Biochemist: This site poses a mixed problem. The target is an AraC family transcriptional regulator from Alkalimarinus, possibly just one domain of it. Its helices offer greasy side chains (L63, I65, C66, F67, A69, A70, F93), but charged D62 and R17 sit among them, and a loop end at L108 lies alongside. A binder has to cover the grease and still answer the charges. Here is the target chain: MALDLTFVATKIQLVWREKPETVCCSLSQMAAELKMSRRTLQRKLKEENTCYLSLQDSARLDLTICFLAAGKSVEEISDALGFADRRCFTRAFKRWTGNSPRAYIKQL
The starting binder is a nanobody, numbered sequentially along the chain: QVQLQESGGGLVQAGGSLRLSCAASGNMGEKINDGWYRQAPGKEREFVAGIRSFIFWFADSVKGRFTISRDNAKNTVYLQMNSLKPEDTAVYYCAADQNRMWMLYWGQGTQVTVSS

Here is the predicted structure of the unmutated complex.
Amino acid sequence: MALDLTFVATKIQLVWREKPETVCCSLSQMAAELKMSRRTLQRKLKEENTCYLSLQDSARLDLTICFLAAGKSVEEISDALGFADRRCFTRAFKRWTGNSPRAYIKQL
Amino acid sequence: QVQLQESGGGLVQAGGSLRLSCAASGNMGEKINDGWYRQAPGKEREFVAGIRSFIFWFADSVKGRFTISRDNAKNTVYLQMNSLKPEDTAVYYCAADQNRMWMLYWGQGTQVTVSS
């Protein structure tokens, strides 16, 4: 996997890879983790043609797929990724993929 | 139509290494390889290793011994298996989803046998 550490988006993704539970952290919390102001982080992401919420949604989807493949339950994934409950998680998953988590699991 | 072809399986002594490859062929579109699974006789298929976007992850039983990588130009995913144990003996399958279809495709499998 090629990693370009000149991009702050890549630095954020590395934090989430090492600590998946932090995917639900706010922009301010992530900025503190990267030792910069919220404003600076937001500006750098804009320069990279993205935004924190878009990165966060994409990462939550990617982590969800990884956890499903590894055999984690919908409840475990919902808790790990900071959803309020299973219903919220299922709605988000359907929004991202067009399918239920159960439909995806049946293929494993 | 997507086709996945595993290669690199075989017989190896404990402590040895093998490298499995999963090549995707046909008109695949975007990303189609998500990971590796294995099935030993009499057991359920289990997850081994996966790669997606910036994330790669492993079953606890293989952490530190196996690594996974992707060559996007060749549309191929590799599983490097080091320090092999007899318990790693299984048929290894690659699996992939096509972006936006969310359907898994499976290879036919390649046998890995680790002798003591």

Structural biologist: One caution first: the complexes are computer models, and every verdict on binding is a prediction drawn from them, not a measurement.

Biochemist: The first step pairs I55M with W102H. In CDR2, I55 packs against the target's D62, L63 and C66. In CDR3, W102 lies on L61, I65 and T97, and its backbone hydrogen-bonds to Q107. Is the pair likely to be harmful to binding?

Structural biologist: Yes, very harmful, by prediction. The model no longer settles on a placement for the binder, so there are no new contacts to read. Histidine is smaller and more polar than tryptophan, which may cost cover over I65, but the pair can't be split. The parent stays as it was.

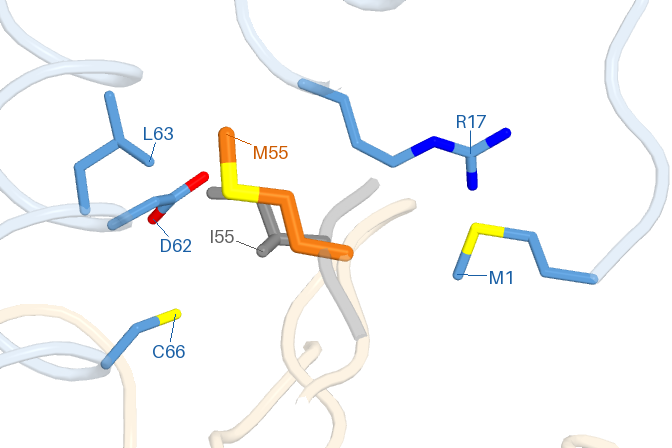
Close-up of I55M near the target's M1, R17, D62, L63 and C66, with the old side chain gray, the new one orange and the target's residues blue. Each close-up shows one of several predicted models, with close polar atoms joined by dashes; a bond that most other predictions lack is treated as absent in the text.

Biochemist: Next, D97V with M101S, both in CDR3. D97 hydrogen-bonds to the target's Y104, while M101 only grazes the target's N99. Would you keep this variant or drop it?

Structural biologist: Keep it; binding is predicted to improve. V97 trades the hydrogen bond for packing against Y104, and S101 still just grazes N99. An uncharged, greasy side chain may simply suit that aromatic ring better. Both mutations enter the parent.

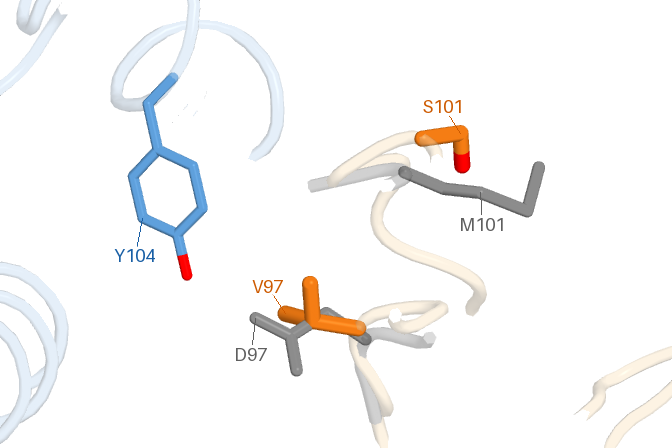
Close-up of D97V and M101S beside the target's Y104.

Biochemist: Then four together: N33D, S53T, S101N and L104N. N33, in CDR1, touches the target's I65. S53 hydrogen-bonds to D62, and S101 has almost no contact. L104 packs on Q107 and L108, with a backbone hydrogen bond to Q107. Does this variant enhance binding?

Structural biologist: No, the prediction is a large reduction, and the model finds no dependable pose. One plausible reason is that L104N puts a polar group where leucine met L108, but the step doesn't isolate any of the four. The parent is unchanged.

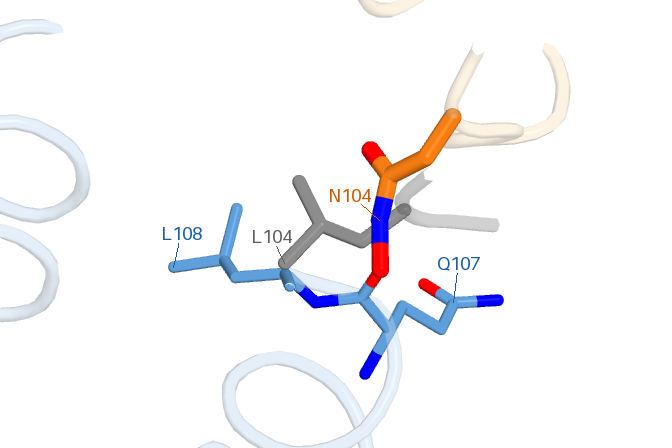
Close-up of L104N near the target's Q107 and L108.

Biochemist: Now CDR2 is reworked with S53R, I55M, F56T and W57L. In the parent, S53 hydrogen-bonds to the target's D62, I55 covers D62, L63 and C66, F56 leans on M1, and W57 packs on C66, F67 and A70. Does the set hurt or help?

Structural biologist: It helps, according to the model. R53 forms a salt bridge with D62 and a hydrogen bond to S58. M55 leaves C66 but reaches Q13 and A59, T56 hydrogen-bonds to R17, and L57 keeps C66 and F67. The opposite charges of R53 and D62 probably contribute, though the credit belongs to the group. All four are carried forward.

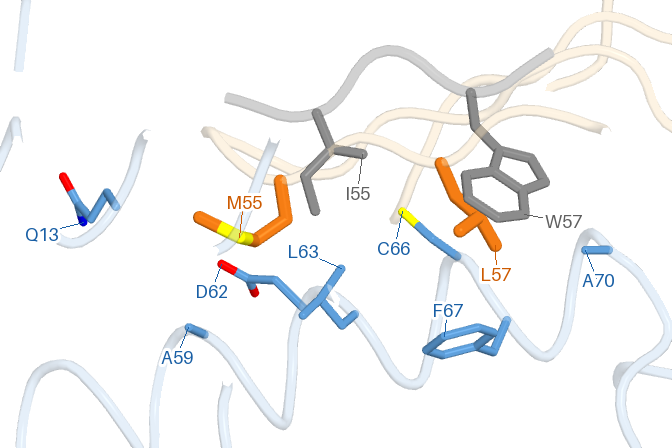
Close-up of I55M and W57L among the target's Q13, A59, D62, L63, C66, F67 and A70.

Biochemist: On that parent, I32N comes with L57F. I32, in CDR1, packs on the target's I65, and L57 on C66 and F67. How would you rate the pair for affinity?

Structural biologist: Negative, most likely; the predicted loss is plain but not extreme. F57 holds the same two residues, while N32 loses its steady contact and M55 lets go of Q13 and A59. A polar asparagine is a poor match for I65, which may be part of it. The parent stands.

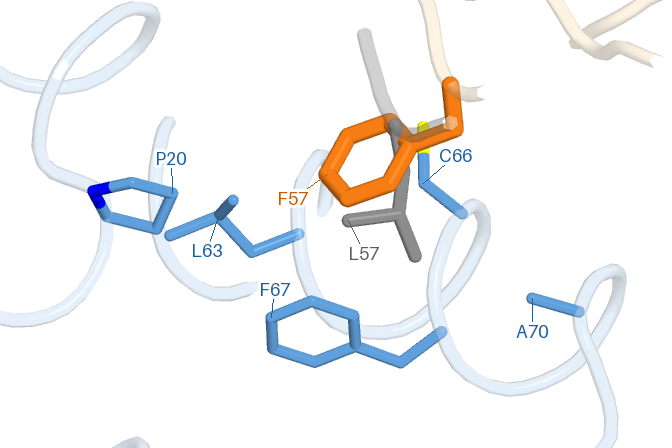
Close-up of L57F near the target's P20, L63, C66, F67 and A70.

Biochemist: Imagine the parent with F54E, N99S, R100S and W102L. F54 packs on the target's L3 and Q13, and its backbone hydrogen-bonds to R17. The binder's own N99 and R100 have no steady contact. W102 covers F93, T97, N99 and Y104 of the target. How would affinity compare?

Structural biologist: Far lower than the parent's, by prediction, with no trustworthy pose. Since N99 and R100 weren't touching anything steadily, suspicion falls on positions 54 and 102. A charged glutamate is an awkward substitute for phenylalanine beside L3, even with R17 nearby. That is inference, and the parent doesn't change.

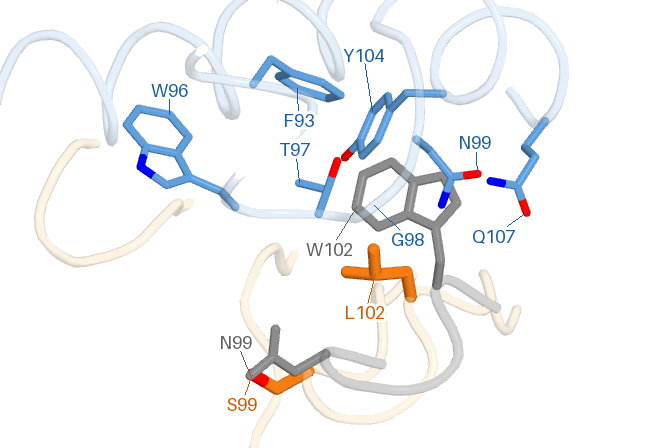
Close-up of W102L and N99S, laid onto the earlier design's pose, with the target's F93, W96, T97, G98, N99, Y104 and Q107.

Biochemist: Another foursome: R52N, F54W, T56E and W102S. R52 forms a salt bridge with the target's D62 and packs on I65. T56 hydrogen-bonds to R17. F54 and W102 sit as you just heard. Is this likely to be harmful?

Structural biologist: Yes, the model expects weaker binding, and the pose shifts. W54 actually gains broad contact, from Q13, W16 and R17 to A59, D62 and L63. N52 hydrogen-bonds to the backbone of D62. But E56 finds no steady partner, and S102 retains only T97. Small, polar serine can't replace tryptophan's surface, which may outweigh the gains at 54. The parent remains.

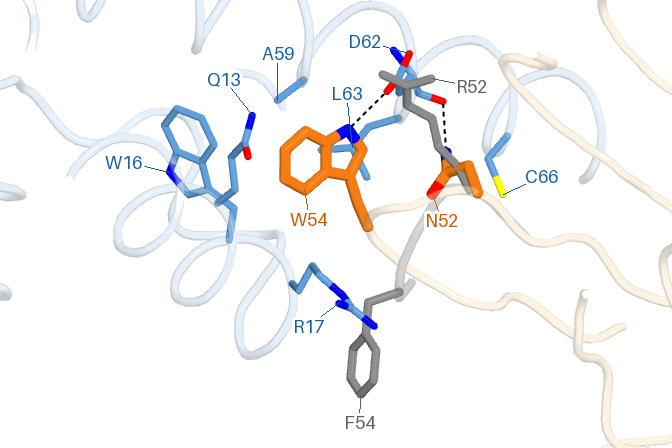
Close-up of F54W and R52N, with the old binder laid onto the new pose, near the target's Q13, W16, R17, A59, D62, L63 and C66.

Biochemist: F54D and W102F go in together. F54 still touches the target's L3, Q13 and R17, and W102 the F93 and Y104 region. Keep or drop?

Structural biologist: Drop it; binding is predicted to suffer badly, and the model can't place the binder with confidence. Phenylalanine at 102 stays aromatic, so the new negative charge at 54 looks the likelier problem, but the two aren't separated. The parent is kept.

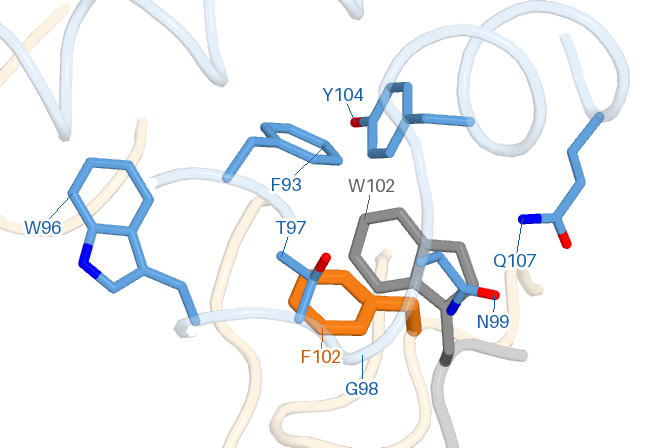
Close-up of W102F, laid onto the earlier design's pose, near the target's F93, W96, T97, G98, N99, Y104 and Q107.

Biochemist: Next, L57P with V97T. L57 rests on the target's C66 and F67, V97 on Y104. Does the variant enhance binding?

Structural biologist: No, it's predicted to reduce it sharply, and no reliable pose emerges. Proline is smaller than leucine, and threonine more polar than valine, so either could weaken a greasy contact. Nothing here tells us which matters. The parent holds.

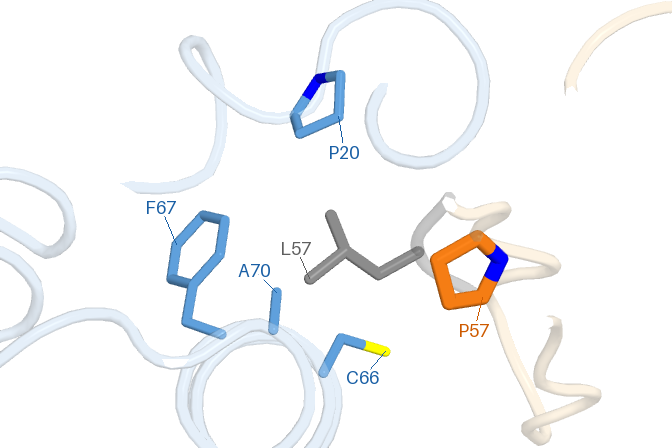
Close-up of L57P near the target's P20, C66, F67 and A70.

Biochemist: A gentler-looking pair is I32V with L104I. I32 packs on the target's I65. L104 packs on Q107 and L108 and makes a backbone hydrogen bond to Q107. Hurts or helps?

Structural biologist: Hurts, and by a lot, in the prediction. I104 keeps every one of those contacts and adds Y104, while V32 loses I65. Valine is a little shorter than isoleucine, which may explain the lost touch, but the contacts don't account for so large a drop. The parent is as before.

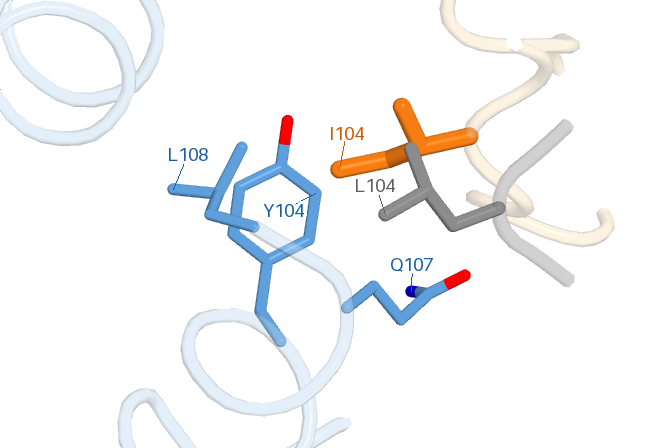
Close-up of L104I near the target's Y104, Q107 and L108.

Biochemist: Then G50R and R52D. G50 barely meets the target's C66, whereas R52 has its salt bridge to D62. How do you rate them?

Structural biologist: Negative, most likely, and strongly so; the modeled complex has no settled arrangement. D52 would bring a negative charge towards the target's negative D62, a reasonable suspect. G50R also adds bulk, so blame can't be assigned. Neither mutation is adopted.

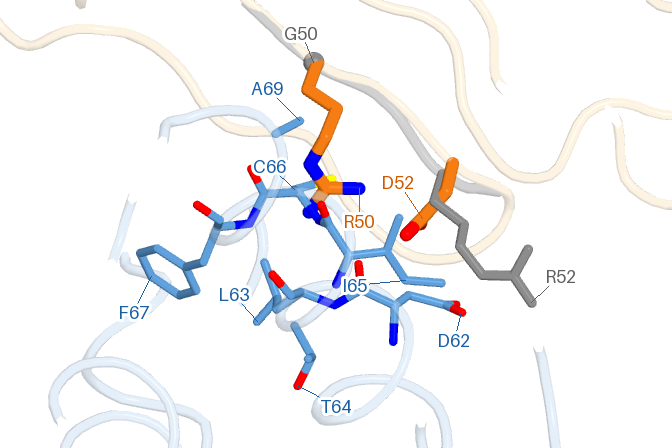
Close-up of R52D and G50R, laid onto the earlier design's pose, near the target's D62, L63, T64, I65, C66, F67 and A69.

Biochemist: Picture the parent with L57F again, this time alongside L104Q. L57 touches the target's C66 and F67, and L104 touches Q107 and L108. How does affinity compare?

Structural biologist: Much lower, the model predicts. F57 moves onto F67, A70 and K72, leaving C66. Q104 holds L108 but loses Q107, including the backbone hydrogen bond. Polar glutamine is probably a weaker partner for L108 than leucine. The parent stays put.

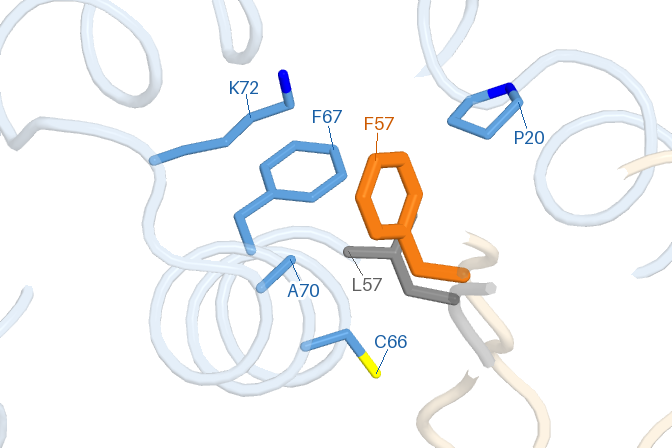
Close-up of L57F near the target's P20, C66, F67, A70 and K72.

Biochemist: I51L and L104F come next. I51 has only a fleeting contact with the target's C66, and L104 has the Q107 and L108 contacts. Is the pair likely harmful?

Structural biologist: Yes, severely, by prediction, and the binder's placement becomes uncertain. Phenylalanine is bulkier than leucine and may not fit at 104, but with no dependable contacts that remains a guess. We return to the same parent.

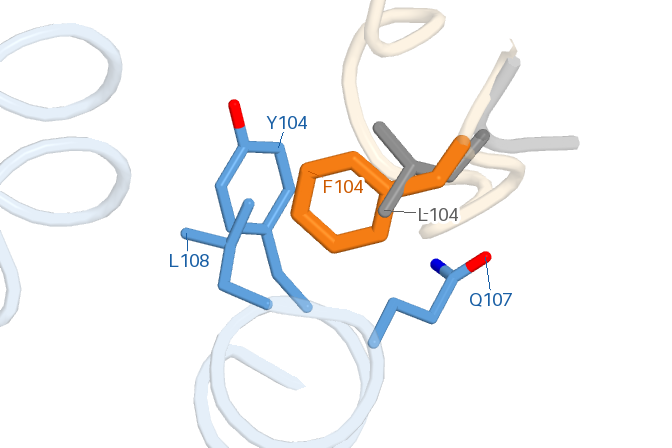
Close-up of L104F, laid onto the earlier design's pose, near the target's Y104, Q107 and L108.

Biochemist: Now N33Y with R52Q. N33 packs on the target's I65 and hydrogen-bonds to Y104. R52 has the salt bridge to D62 and touches I65. Would you keep this one?

Structural biologist: Keep it; predicted binding improves. Y33 spreads over I65, C66 and A69. Q52 gives up the salt bridge but still packs on D62, where R53 keeps its own. F47 loses A69. Tyrosine's larger aromatic surface may well repay the losses, though the two mutations came as a pair. Both join the parent.

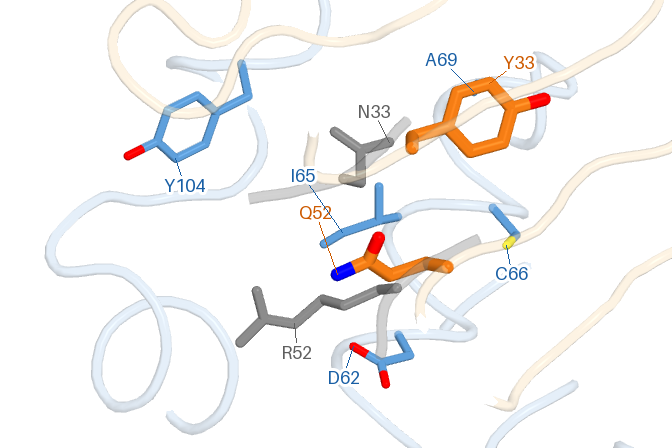
Close-up of N33Y and R52Q near the target's D62, I65, C66, A69 and Y104.

Biochemist: On the new parent, try Y33Q, I51P, Q52D and L57I. Y33 covers the target's I65, C66 and A69, Q52 packs on D62, L57 on C66 and F67, and I51 barely counts. Does that enhance binding?

Structural biologist: No, the model predicts a steep reduction and a different pose. Q33 and P51 both make backbone hydrogen bonds to R17, and P51 packs there too. D52 and I57 have no steady contact. Losing tyrosine's aromatic cover is one likely cost among several. The parent is retained.

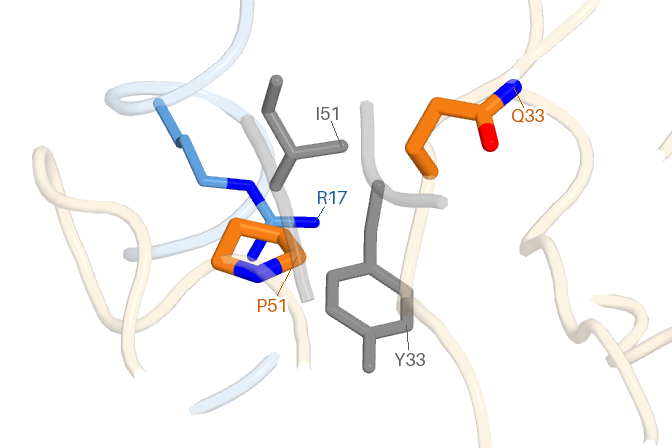
Close-up of Y33Q and I51P, with the old binder laid onto the new pose, near the target's R17.

Biochemist: Q98T and L104A follow. Q98 has no steady contact, and L104 now packs on the target's L108 alone. Hurts or helps?

Structural biologist: Hurts, in the prediction, though less drastically. A104 still meets L108, Q52 gains a hydrogen bond to D62, and S101 gains a backbone one to Q107. Against that, W102 loses I65 and F93, and M55 loses Q13. Alanine is smaller than leucine, so it probably fills less space against L108. The parent isn't altered.

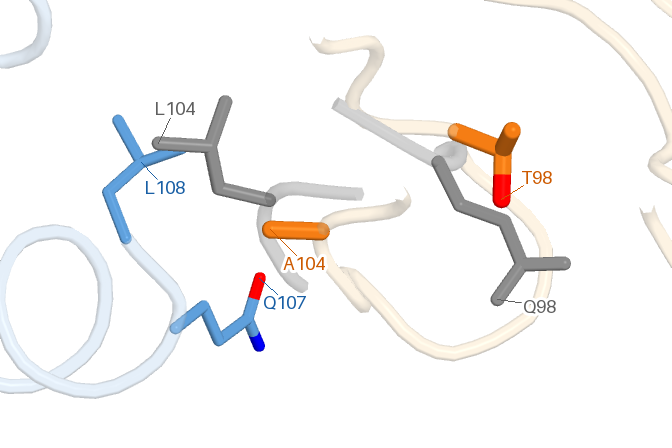
Close-up of L104A and Q98T near the target's Q107 and L108.

Biochemist: What about T56R with M103N? T56 packs on the target's R17, and M103 on Q107. Positive, negative or null?

Structural biologist: Negative, most likely, with a large predicted loss and no firm pose. R56 would set positive charge against positive R17, a sensible suspicion, but M103N changed too. The parent carries on.

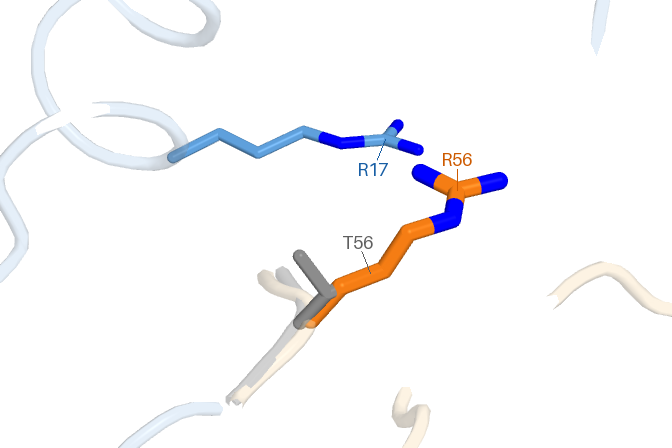
Close-up of T56R, laid onto the earlier design's pose, near the target's R17.

Biochemist: F54D and W102F return on the updated parent. F54 now reaches the target's M1, L3, Q13, L14 and R17, and W102 covers I65, F93, T97 and Y104. How would affinity compare?

Structural biologist: Far lower again, by prediction, and the binder has no stable position in the model. An aspartate among M1, L3 and L14 puts charge where the surroundings are largely greasy, which may be the trouble. The pair still isn't separated, and the parent keeps F54 and W102.

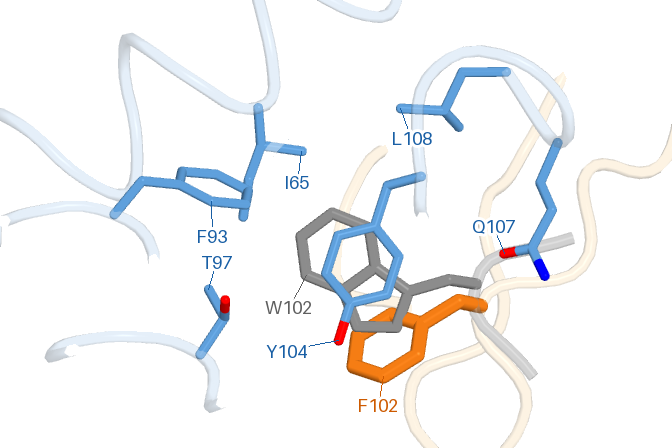
Close-up of W102F, laid onto the earlier design's pose, near the target's I65, F93, T97, Y104, Q107 and L108.

Biochemist: And F54D with W102L, from those same starting contacts? Is that harmful?

Structural biologist: Yes, very, the model says. D54 keeps only R17, by packing and a backbone hydrogen bond, and L102 touches just L61. M55 also loses Q13. Leucine lacks tryptophan's broad aromatic surface, so lost cover at both positions is a fair inference. The parent stands.

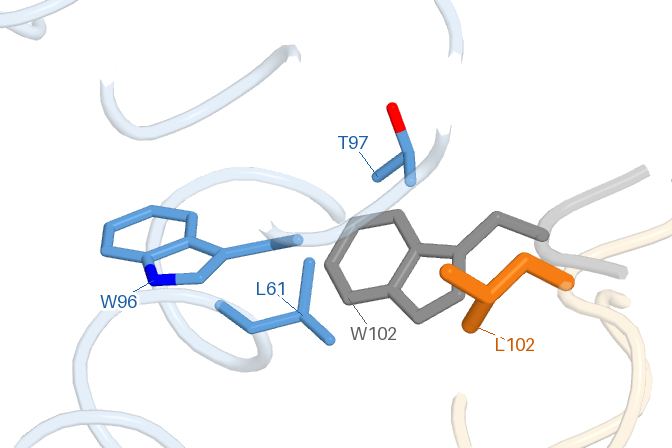
Close-up of W102L, with the old binder laid onto the new pose, near the target's L61, W96 and T97.

Biochemist: So where does that leave the best design?

Structural biologist: With the parent from the N33Y and R52Q step. It also carries D97V, M101S, S53R, I55M, F56T and W57L, and it's predicted to bind far better than the start: QVQLQESGGGLVQAGGSLRLSCAASGNMGEKIYDGWYRQAPGKEREFVAGIQRFMTLFADSVKGRFTISRDNAKNTVYLQMNSLKPEDTAVYYCAAVQNRSWMLYWGQGTQVTVSS

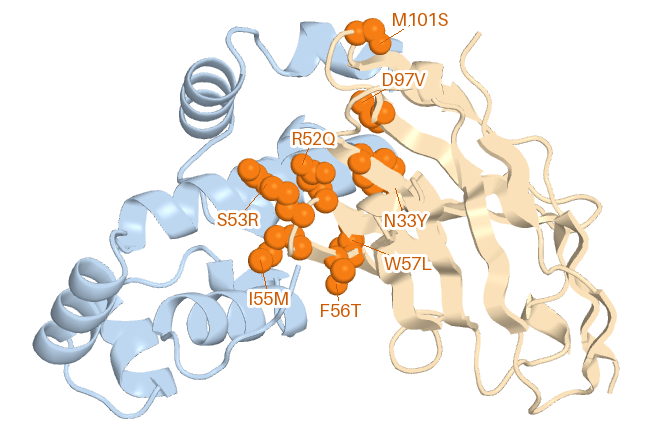
The whole final complex, target pale blue and binder pale orange, with the side chains that differ from the start as orange spheres.

Biochemist: What does this target want from a binder, then?

Structural biologist: The predictions favor broad, greasy cover with charge placed sparingly. W102 sits over I65, F93, T97 and Y104, and every step that replaced it, with histidine, leucine, serine or phenylalanine, lost. F54 fills the M1, L3 and L14 area, and acids there always lost. Positions 54 and 102 often changed together, though, so their separate weights are unknown.

Biochemist: And the rest of the surface?

Structural biologist: Tyrosine at 33 and isoleucine at 32 suit I65. Leucine at 57 suits C66 and F67, and methionine at 55 bridges Q13 to L63. At 104, leucine against L108 outlasted asparagine, isoleucine, glutamine, phenylalanine and alanine, always in mixed steps. Valine at 97 belongs to a winning pair.

Biochemist: Where does charge belong?

Structural biologist: Arginine at 53, facing D62, is the favored place. Next to it, neutral glutamine at 52 is accepted, while aspartate at 52 appears only in losing steps. Near R17, small threonine at 56 is favored over glutamate or arginine. So avoid acids at 52 and 54, and avoid trimming the large side chains at 33 and 102. Nearly all of this comes from grouped mutations, so single changes would be the way to test each lesson.